# Worked trials on an antibody Fv against FtsK

The target is the cell division protein FtsK from Bacillus, possibly one domain of it.

Target sequence: MSWARLSDEVASEHYEEAKQFVVTLKVVNVTDLQRKFLIGYVAAAKIMERLEEACIVGRYVHGEGRKVLMNI

Starting antibody, heavy and light variable chains: VH: QVQLVESGGGLVKPGGSLRLSCVSSGFLVSDYLMSWVRQAPGGGLEWVANILPVNSRTYYVDSVKGRFTSSRDNTKNSLFLQLNSLRAEDTGIYYCTRVGVSSYNWGQGTLVTVSS VL: DVVLTQSPLSLPVILGQPASISCRSSQSLVNSNGIFLFNWFQQRPGQSPRRLIYKVSNRDSGVPERFSGSGSGTDFTLEISRVEAEDVGIYYCMQLVKGTITFGQGTKVEIK

Backbone model:
């Protein structure tokens, strides 16, 4: 079992909850996902890439993190 | 392969109702911002409604608030737009769109005609 | 609410010559995440629209290099370096702000 396949599975398992969590924030970082779901960096980064593609979060801005574009 | 297919357009009298559908494939409608955009004959594009990929929160252009309702059925991978209290100015082609950063997809549209 | 105002609304062009379309936003889009949400679309006669440019200046997949986008703040521009016959159509700017979408009025490009 490759590490890449395992992280894809972990990312898929948490993605729906990650969407619900992130929209409660103004700014989000990969570490916020890691702490919230107790997951590794690679899985959290894959979730973040999906969130960005869906326009839920913005691109990473150094020193500021990612702005949440669809927050409540 | 991403596909969006709209249906449900037709001819209706002022004050009438229609229900538009957008059947999607190649992606989950629950994962993206999905949007309805319309175009009057000879006119420009006008955004009509969004449904967010989170909490199914909806947004509408002011001219349709209270008359149109957007919804999503994740089990059918489909969007719906309920058009009530239709007016002549609602006439146009209605497009379903998937909003994304690296791609932005449009269906072929469905024609709504509101005329006496 | 944000308003996008395009100029010109009608643009007759000569094949092989450059063309330029302006879009002005009623609110500044200075945030880098806001720039992320600014797009240009092309609608050829009888077709659904397609996206040309995303994030102000990035060409979408399959878009010829003759199309380029630029701008910041309130002023944005789409340029066609050498107009070809297939470029006839209507061009729209668009932005996404706070869960809503706004389009410009459209610029009709036609060959002289």
């Amino acid at each position: 079992m490759s590490w890449a396949r395992l992280s894809d599975e972990v990312a898929s398992e948490h993605y729906e909850e990650a969407k619900q969590f992130v929209v409660t924030l103004k700014v989000v970082n990969v570490t916020d996902l890691q702490r919230k779901f107790l997951i590794g960096y690679v899985a959290a980064a894959k979730i973040m890439e999906r969130l960005e593609e869906a326009c839920i979060v913005g691109r990473y801005v150094h020193g500021e993190g990612r702005k949440v574009l669809m927050n409540i | 392969q991403v596909q969006l297919v709209e249906s449900g357009g037709g001819l209706v009298k002022p004050g009438g109702s229609l229900r538009l559908s957008c059947v999607s494939s190649g992606f989950l409608v629950s994962d993206y911002l999905m949007s309805w955009v319309r175009q009057a004959p000879g006119g420009g594009l006008e955004w009509v409604a969004n449904i967010l990929p989170v909490n199914s929160r909806t947004y509408y252009v002011d001219s349709v608030k209270g008359r149109f309702t957007s919804s999503r059925d994740n089990t059918k991978n489909s969007l719906f737009l309920q058009l009530n209290s239709l007016r002549a100015e609602d006439t146009g082609i209605y497009y379903c769109t998937r909003v994304g950063v690296s791609s932005y997809n449009w269906g072929q549209g469905t024609l709504v005609t509101v005329s006496s | 609410d944000v308003v996008l105002t395009q100029s010109p609304l009608s643009l007759p062009v000569i094949l092989g010559q450059p063309a330029s379309i302006s879009c002005r936003s009623s609110q500044s889009l200075v945030n880098s995440n806001g720039i992320f949400l600014f797009n240009w679309f092309q609608q050829r006669p009888g077709q659904s629209p397609r996206r040309l440019i995303y994030k102000v200046s990035n060409r979408d997949s399959g878009v010829p290099e003759r199309f380029s986008g630029s701008g910041s703040g309130t002023d944005f521009t789409l340029e066609i370096s050498r107009v070809e016959a297939e470029d006839v159509g209507i061009y729209y700017c668009m932005q996404l702000v706070k869960g809503t979408i706004t389009f410009g009025q459209g610029t009709k490009v036609e060959i002289k």

Every structure here is computed, and every verdict on binding comes from a predicted interface score, not a measurement. Residues are numbered sequentially along each chain shown.

## Trial 1: heavy-chain Y32→Q + L52→G

Problem: Y32 sits in CDR-H1 and L52 in CDR-H2. Does Y32→Q + L52→G strengthen how the binder is predicted to hold onto the target?

Solution: No, predicted binding stays roughly where it was, and the baseline is unchanged. In the baseline, Y32 only grazes the target's E53 and A54, while L52 packs against the target's M70. Q32 has no lasting contact, and G52 makes only slight contact with I72. Heavy-chain D31 loses its salt bridge with K19 and P53 its packing on M70, but V54 now packs on I56 and the backbone of S103 hydrogen-bonds to E53. These gains may offset the losses.

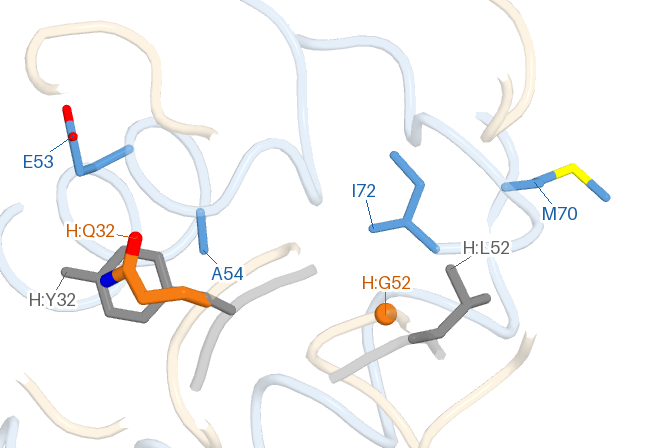
Close-up of heavy-chain Y32→Q and L52→G, with the old side chains in gray, the new ones in orange and the target's E53, A54, M70 and I72 in blue. Here and below, any dashes link polar atoms that lie close in one sampled model; only those that persist from model to model count as bonds in the text.

## Trial 2: heavy-chain N55→H + V101→Y

Problem: N55 lies in CDR-H2 and V101 in CDR-H3. Briefly: N55→H + V101→Y and predicted binding?

Solution: No effect to speak of in the prediction, so the baseline stays. N55 starts with slight contacts to the target's Q20 and I72; H55 packs on V23 instead. V101 packs on E53 and pairs with it backbone to backbone. Y101 keeps both contacts and adds packing on E52. Against that, light-chain F36 no longer packs on G58. The extra surface from the larger side chains is perhaps cancelled by that loss.

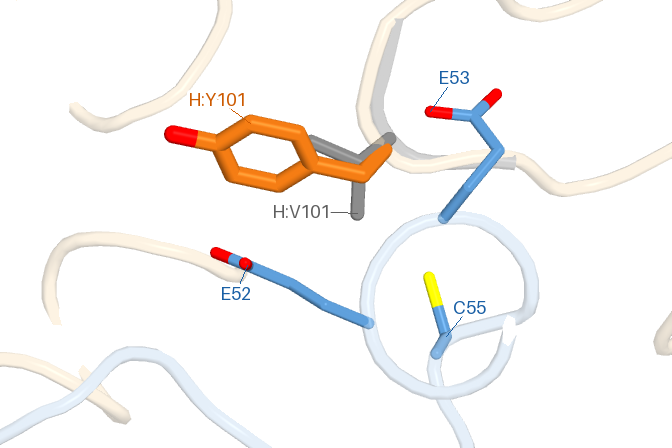
Close-up of heavy-chain V101→Y with the target's E52, E53 and C55.

## Trial 3: heavy-chain S30→K

Problem: S30 is in CDR-H1. True or false: compared with the baseline, S30→K changes predicted binding to the target very little.

Solution: False; predicted binding improves, and K30 joins the baseline. S30 offers the target's K19 a hydrogen bond through its backbone. K30 retains that bond and adds a salt bridge with the target's E16. The likely reason is charge: a positive side chain suits acidic E16, apparently enough to outweigh having K19, another positive residue, close by. Elsewhere, heavy-chain V101 gains a further backbone hydrogen bond to E53, while R57 stops packing on I72.

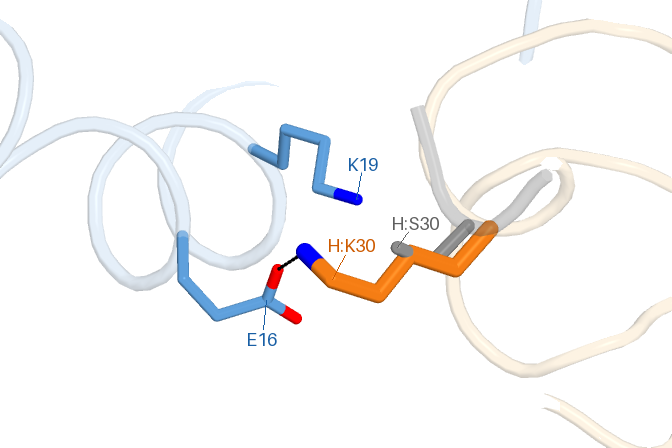
Close-up of heavy-chain S30→K with the target's E16 and K19.

## Trial 4: light-chain S32→P + F36→N

Problem: Both residues belong to CDR-L1. Does S32→P + F36→N weaken or strengthen predicted binding to the target?

Solution: It weakens it, according to the prediction, and neither substitution is kept. S32 has only slight contact with the target's R59 and V61; P32 gains a backbone hydrogen bond to R59. F36 packs on E52 and R59, whereas N36 has no lasting contact with the target. Heavy-chain V101 also loses a backbone hydrogen bond to E53. Losing the broad aromatic surface of F36 is a plausible cause, though the pair is not tested separately.

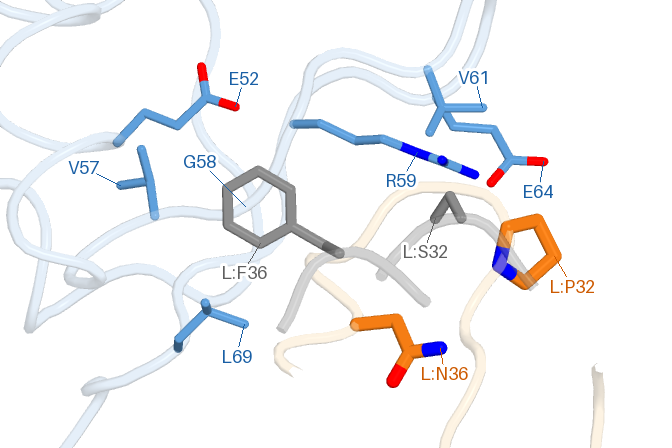
Close-up of light-chain S32→P and F36→N with the target's E52, V57, G58, R59, V61, E64 and L69.

## Trial 5: heavy-chain L33→I + S103→F

Problem: L33 is in CDR-H1 and S103 in CDR-H3. Tell me if L33→I + S103→F compromises predicted binding.

Solution: It doesn't; it is predicted to strengthen it, and both substitutions enter the baseline. I33 packs on the target's M70 just as L33 does. S103 only skims E53, while F103 packs on it. Nearby, heavy-chain Y32 now packs on A54 and light-chain L37 on C55. The larger surface of phenylalanine may account for the gain, but the two substitutions arrive together, so the credit cannot be assigned.

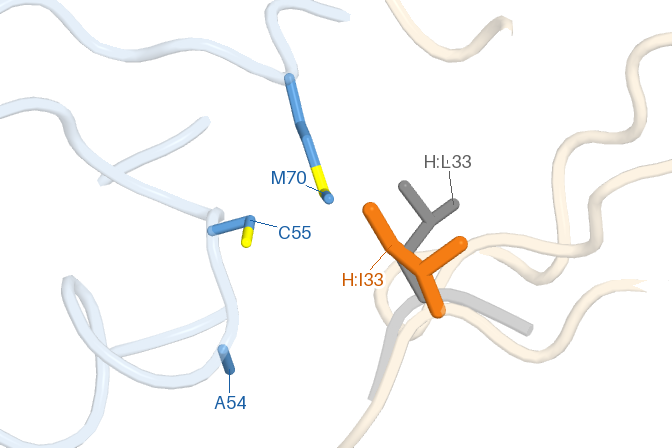
Close-up of heavy-chain L33→I with the target's A54, C55 and M70.

## Trial 6: heavy-chain Y32→K

Problem: Y32, in CDR-H1, is now tested alone. Does Y32→K strengthen how the binder is predicted to hold onto the target?

Solution: No, predicted binding gets weaker, and Y32 stays. In the current baseline, Y32 packs on the target's A54. K32 gives that up for slight contact with E53, and no salt bridge forms despite the opposite charges. A flexible charged chain is probably a poor substitute for an aromatic ring beside a small nonpolar alanine.

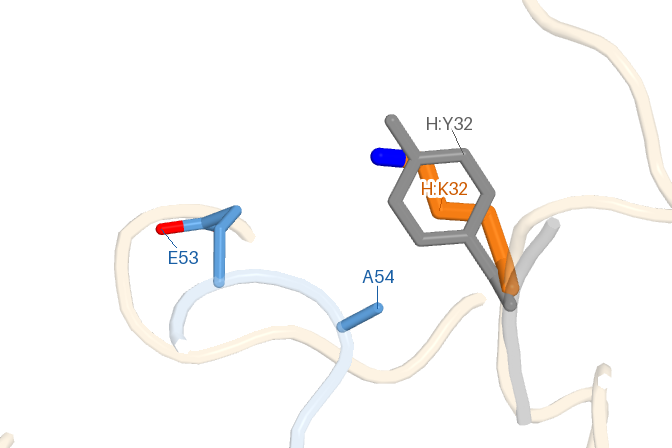
Close-up of heavy-chain Y32→K with the target's E53 and A54.

## Trial 7: heavy-chain K30→R

Problem: K30 is the CDR-H1 lysine carried forward from trial 3. Briefly: K30→R and predicted binding?

Solution: No real effect is predicted, so the baseline keeps K30. R30 reproduces the contacts of K30: the salt bridge with the target's E16, the backbone hydrogen bond to K19 and the nearness to K19's like charge. Light-chain L37 does lose its packing on C55. Since both side chains are long and positive, it makes sense that they are nearly interchangeable here.

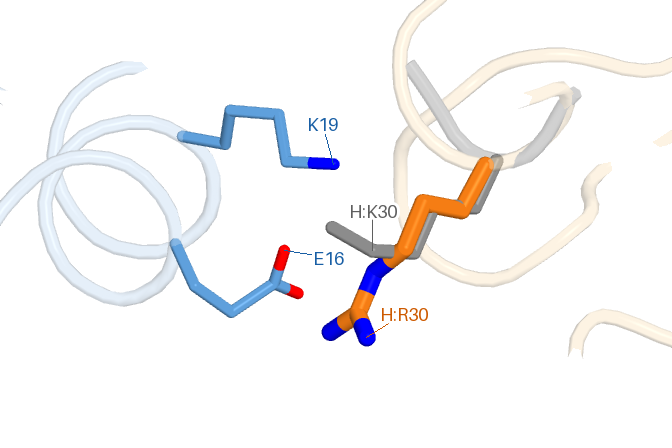
Close-up of heavy-chain K30→R with the target's E16 and K19.

## Trial 8: heavy-chain P53→Y

Problem: P53 sits in CDR-H2. True or false: compared with the baseline, P53→Y changes predicted binding to the target very little.

Solution: False; predicted binding deteriorates by a wide margin, and P53 is retained. P53 makes a backbone hydrogen bond to the target's K19 and packs on I56 and M70. Y53 still packs on I56 and reaches V23, but the hydrogen bond and the M70 contact vanish. The whole predicted pose moves: heavy-chain D31 loses its salt bridge with R50, V101 a backbone hydrogen bond to E53, and light-chain F36 its packing on R59. Tyrosine is much bulkier than proline, which may be what forces the shift.

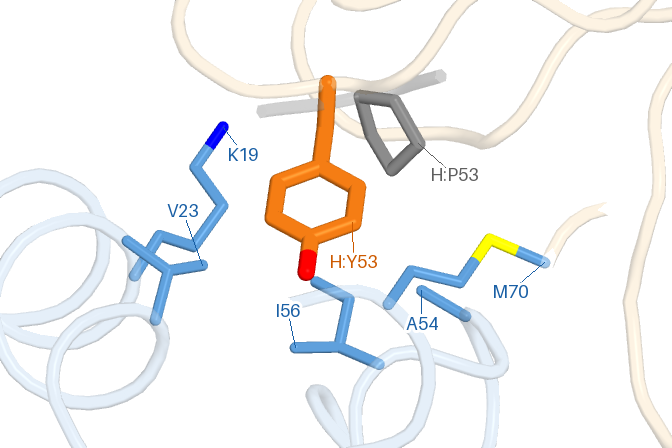
Close-up of heavy-chain P53→Y with the target's K19, V23, A54, I56 and M70.

## Trial 9: light-chain V30→L

Problem: V30 lies in CDR-L1. Does V30→L weaken or strengthen predicted binding to the target?

Solution: Neither; the prediction holds steady and the baseline is unchanged. V30 has no lasting contact with the target, and neither does L30. Exchanging one nonpolar side chain for another away from the interface would be expected to matter little.

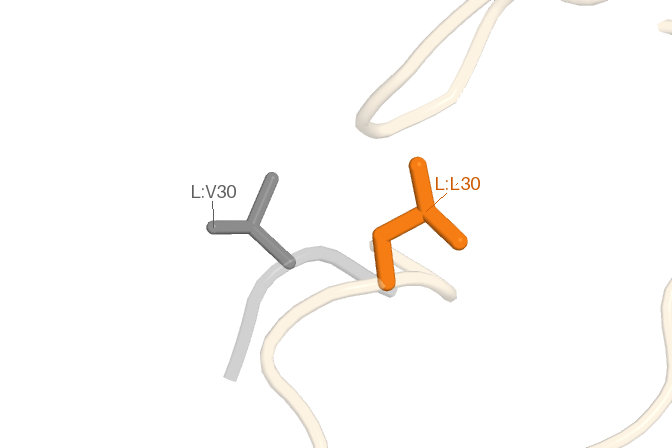
Close-up of light-chain V30→L, with no target residue close enough to be drawn.

## Trial 10: heavy-chain R57→N + light-chain N33→Q

Problem: R57 is in CDR-H2 and N33 in CDR-L1. Tell me if R57→N + N33→Q compromises predicted binding.

Solution: No, predicted binding is intact, though no better, so neither substitution is carried forward. R57 has only slight contact with the target's N71, and N57 has none that lasts. N33 packs on L69; Q33 instead packs on K67 and its side chain hydrogen-bonds to the backbone of R59. One set of light-chain contacts seems to replace another at similar value.

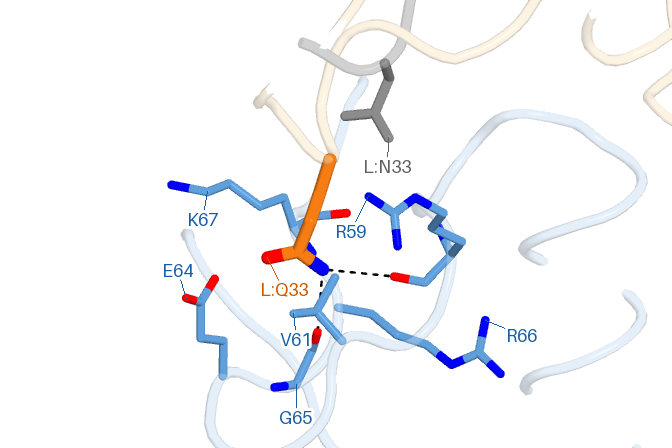
Close-up of light-chain N33→Q, the old binder laid onto the new pose, with the target's R59, V61, E64, G65, R66 and K67.

## Trial 11: heavy-chain S102→T + light-chain N58→D

Problem: S102 is in CDR-H3 and N58 in CDR-L2. Does S102→T + N58→D strengthen how the binder is predicted to hold onto the target?

Solution: Yes, it strengthens predicted binding, and both substitutions join the baseline. S102 hydrogen-bonds to the target's E53 through both backbone and side chain. T102 keeps both bonds and also packs on E53, plausibly because threonine carries an extra methyl group. Residue 58 has no lasting contact with the target as either N or D. The contacts therefore point towards T102, but the pair is never separated.

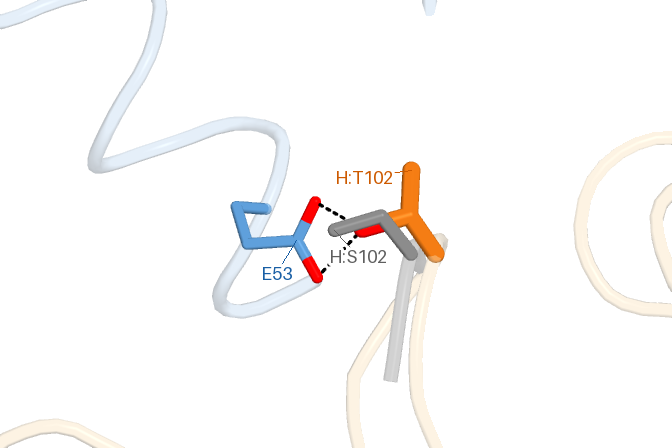
Close-up of heavy-chain S102→T with the target's E53.

## Trial 12: light-chain V30→D + N31→D

Problem: These neighbours sit in CDR-L1. Briefly: V30→D + N31→D and predicted binding?

Solution: No effect is predicted beyond the noise of a near tie, and the baseline stands. V30 has no lasting contact with the target, and D30 has none either. N31 lightly touches K67, a contact D31 does not keep. Two added negative charges might be expected to attract K67, yet no salt bridge appears in this model.

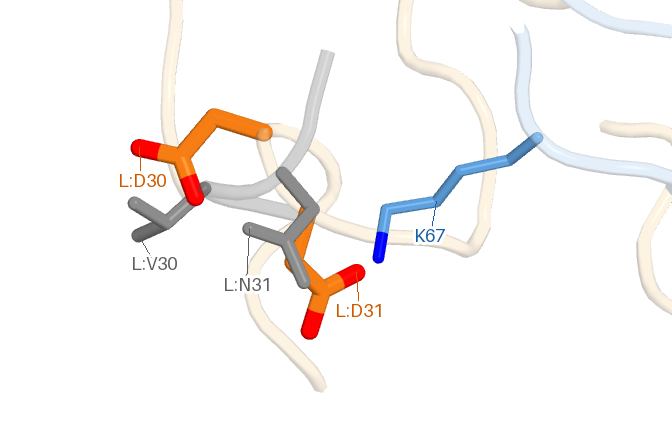
Close-up of light-chain V30→D and N31→D with the target's K67.

## Trial 13: heavy-chain G100→L + F103→I

Problem: Both residues are in CDR-H3. True or false: compared with the baseline, G100→L + F103→I changes predicted binding to the target very little.

Solution: False; predicted binding deteriorates greatly, and both substitutions are dropped. G100 grazes the target's E53 and C55, and F103 packs on E53. With L100 and I103, the model finds no placement it can trust, so there are no new contacts to interpret. Leucine's bulk in place of glycine may crowd this close spot, but the loss of the F103 ring could matter as well.

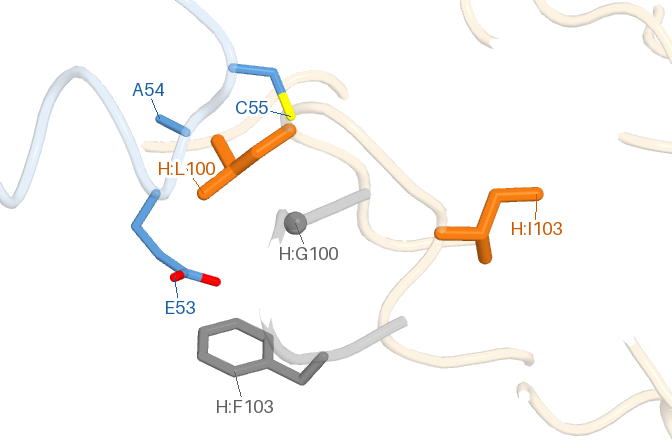
Close-up of heavy-chain G100→L and F103→I, the variant laid onto the earlier design's pose, with the target's E53, A54 and C55.

## Trial 14: heavy-chain Y32→E + light-chain L96→T

Problem: Y32 is in CDR-H1 and L96 in CDR-L3. Does Y32→E + L96→T weaken or strengthen predicted binding to the target?

Solution: It weakens it severely, by prediction, and the baseline keeps Y32 and L96. Y32 packs on the target's A54, and L96 on its neighbour C55. The variant again has no dependable predicted pose, so its contacts cannot be read. Both replacements give up nonpolar surface next to these residues, a likely contributor, but the share of each is unknown.

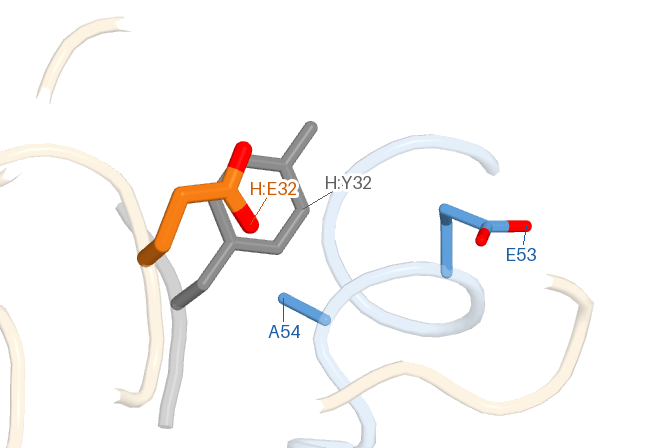
Close-up of heavy-chain Y32→E, the variant laid onto the earlier design's pose, with the target's E53 and A54.

## Trial 15: light-chain N31→D

Problem: N31, in CDR-L1, is now changed alone. Tell me if N31→D compromises predicted binding.

Solution: No, predicted binding is intact, but it does not improve, so the baseline keeps N31. N31 touches the target's K67 only lightly, while D31 forms a salt bridge with it, as opposite charges allow. The contacts do not explain why this brings no predicted gain.

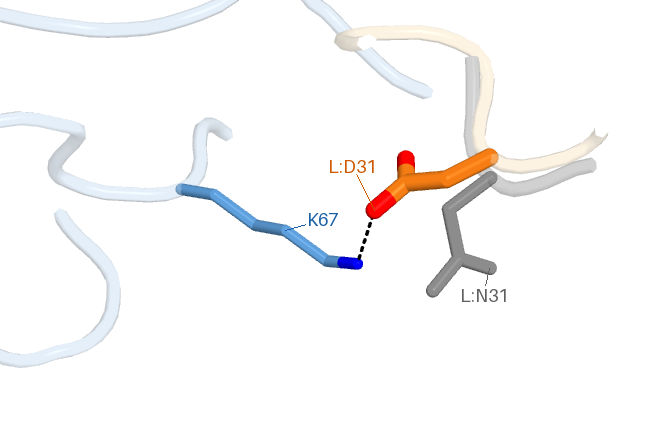
Close-up of light-chain N31→D with the target's K67.

## Trial 16: heavy-chain V101→N + T102→Y

Problem: Both residues are in CDR-H3. Does V101→N + T102→Y strengthen how the binder is predicted to hold onto the target?

Solution: No, predicted binding gets weaker, and neither substitution is kept. N101 preserves V101's backbone bonds and packing with the target's E53, and its side chain hydrogen-bonds to the backbone of E52. Y102 keeps the backbone bond and packing on E53 but loses T102's side-chain hydrogen bond. On the light chain, G34 and I35 gain contacts with R59 and G58, while N33 loses L69 and F36 loses E52 and G58. The lost contacts probably outweigh the new ones, but the pair hides which substitution is responsible.

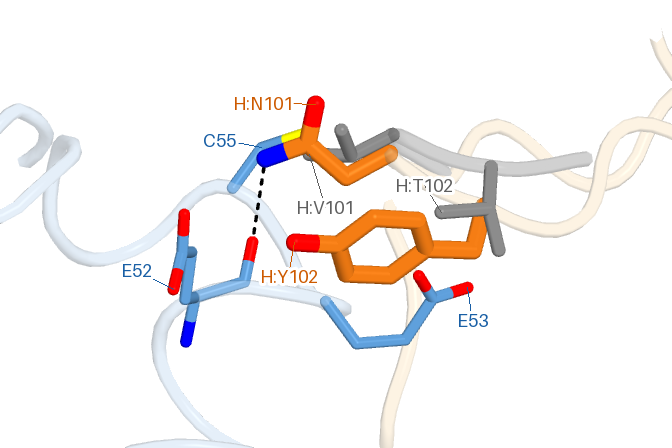
Close-up of heavy-chain V101→N and T102→Y with the target's E52, E53 and C55.

## The final design

The best design is the baseline left by trial 11. It carries heavy-chain S30→K, L33→I, S102→T and S103→F, plus light-chain N58→D, and is predicted to bind far better than the start.

Final antibody, heavy and light variable chains: VH: QVQLVESGGGLVKPGGSLRLSCVSSGFLVKDYIMSWVRQAPGGGLEWVANILPVNSRTYYVDSVKGRFTSSRDNTKNSLFLQLNSLRAEDTGIYYCTRVGVTFYNWGQGTLVTVSS VL: DVVLTQSPLSLPVILGQPASISCRSSQSLVNSNGIFLFNWFQQRPGQSPRRLIYKVSDRDSGVPERFSGSGSGTDFTLEISRVEAEDVGIYYCMQLVKGTITFGQGTKVEIK

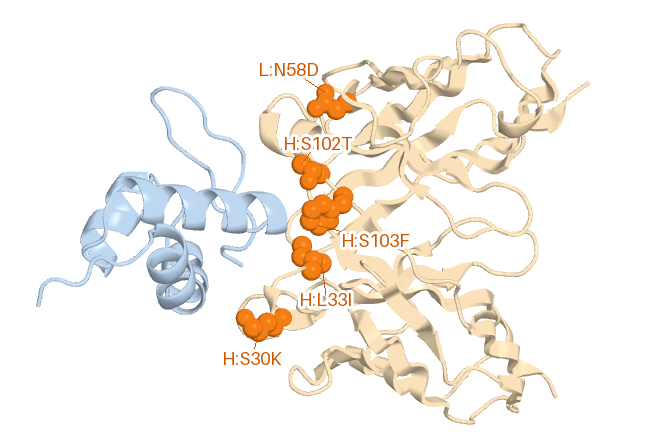
The whole final complex, target in pale blue and binder in pale orange, with the side chains that differ from the start as orange spheres.

## What this target wants from a binder

The predictions favor a long, positive side chain at heavy-chain 30, where K and R both pair with the target's E16. They favor proline at heavy-chain 53, against K19, I56 and M70; tyrosine there costs a great deal. At heavy-chain 32 they favor an aromatic ring on A54 once that packing exists: lysine alone weakens the design, and glutamate fails in a pair.

In CDR-H3, the target's E53 is the hub. Small, hydroxyl-bearing threonine at 102 and phenylalanine at 103 both appear in improved designs, though each arrives with a partner. Replacing G100 is a risk, with the same doubt. On the light chain, aromatic F36 and nonpolar L96 look worth keeping, since the paired variants that lose them fare worse.

Light-chain 30 and 31 tolerate change without reward, even when a salt bridge to K67 forms. The predictions therefore favor effort on the heavy-chain contacts with E16 and E53, and caution with bulk at 53 or lost nonpolar surface near A54 and C55.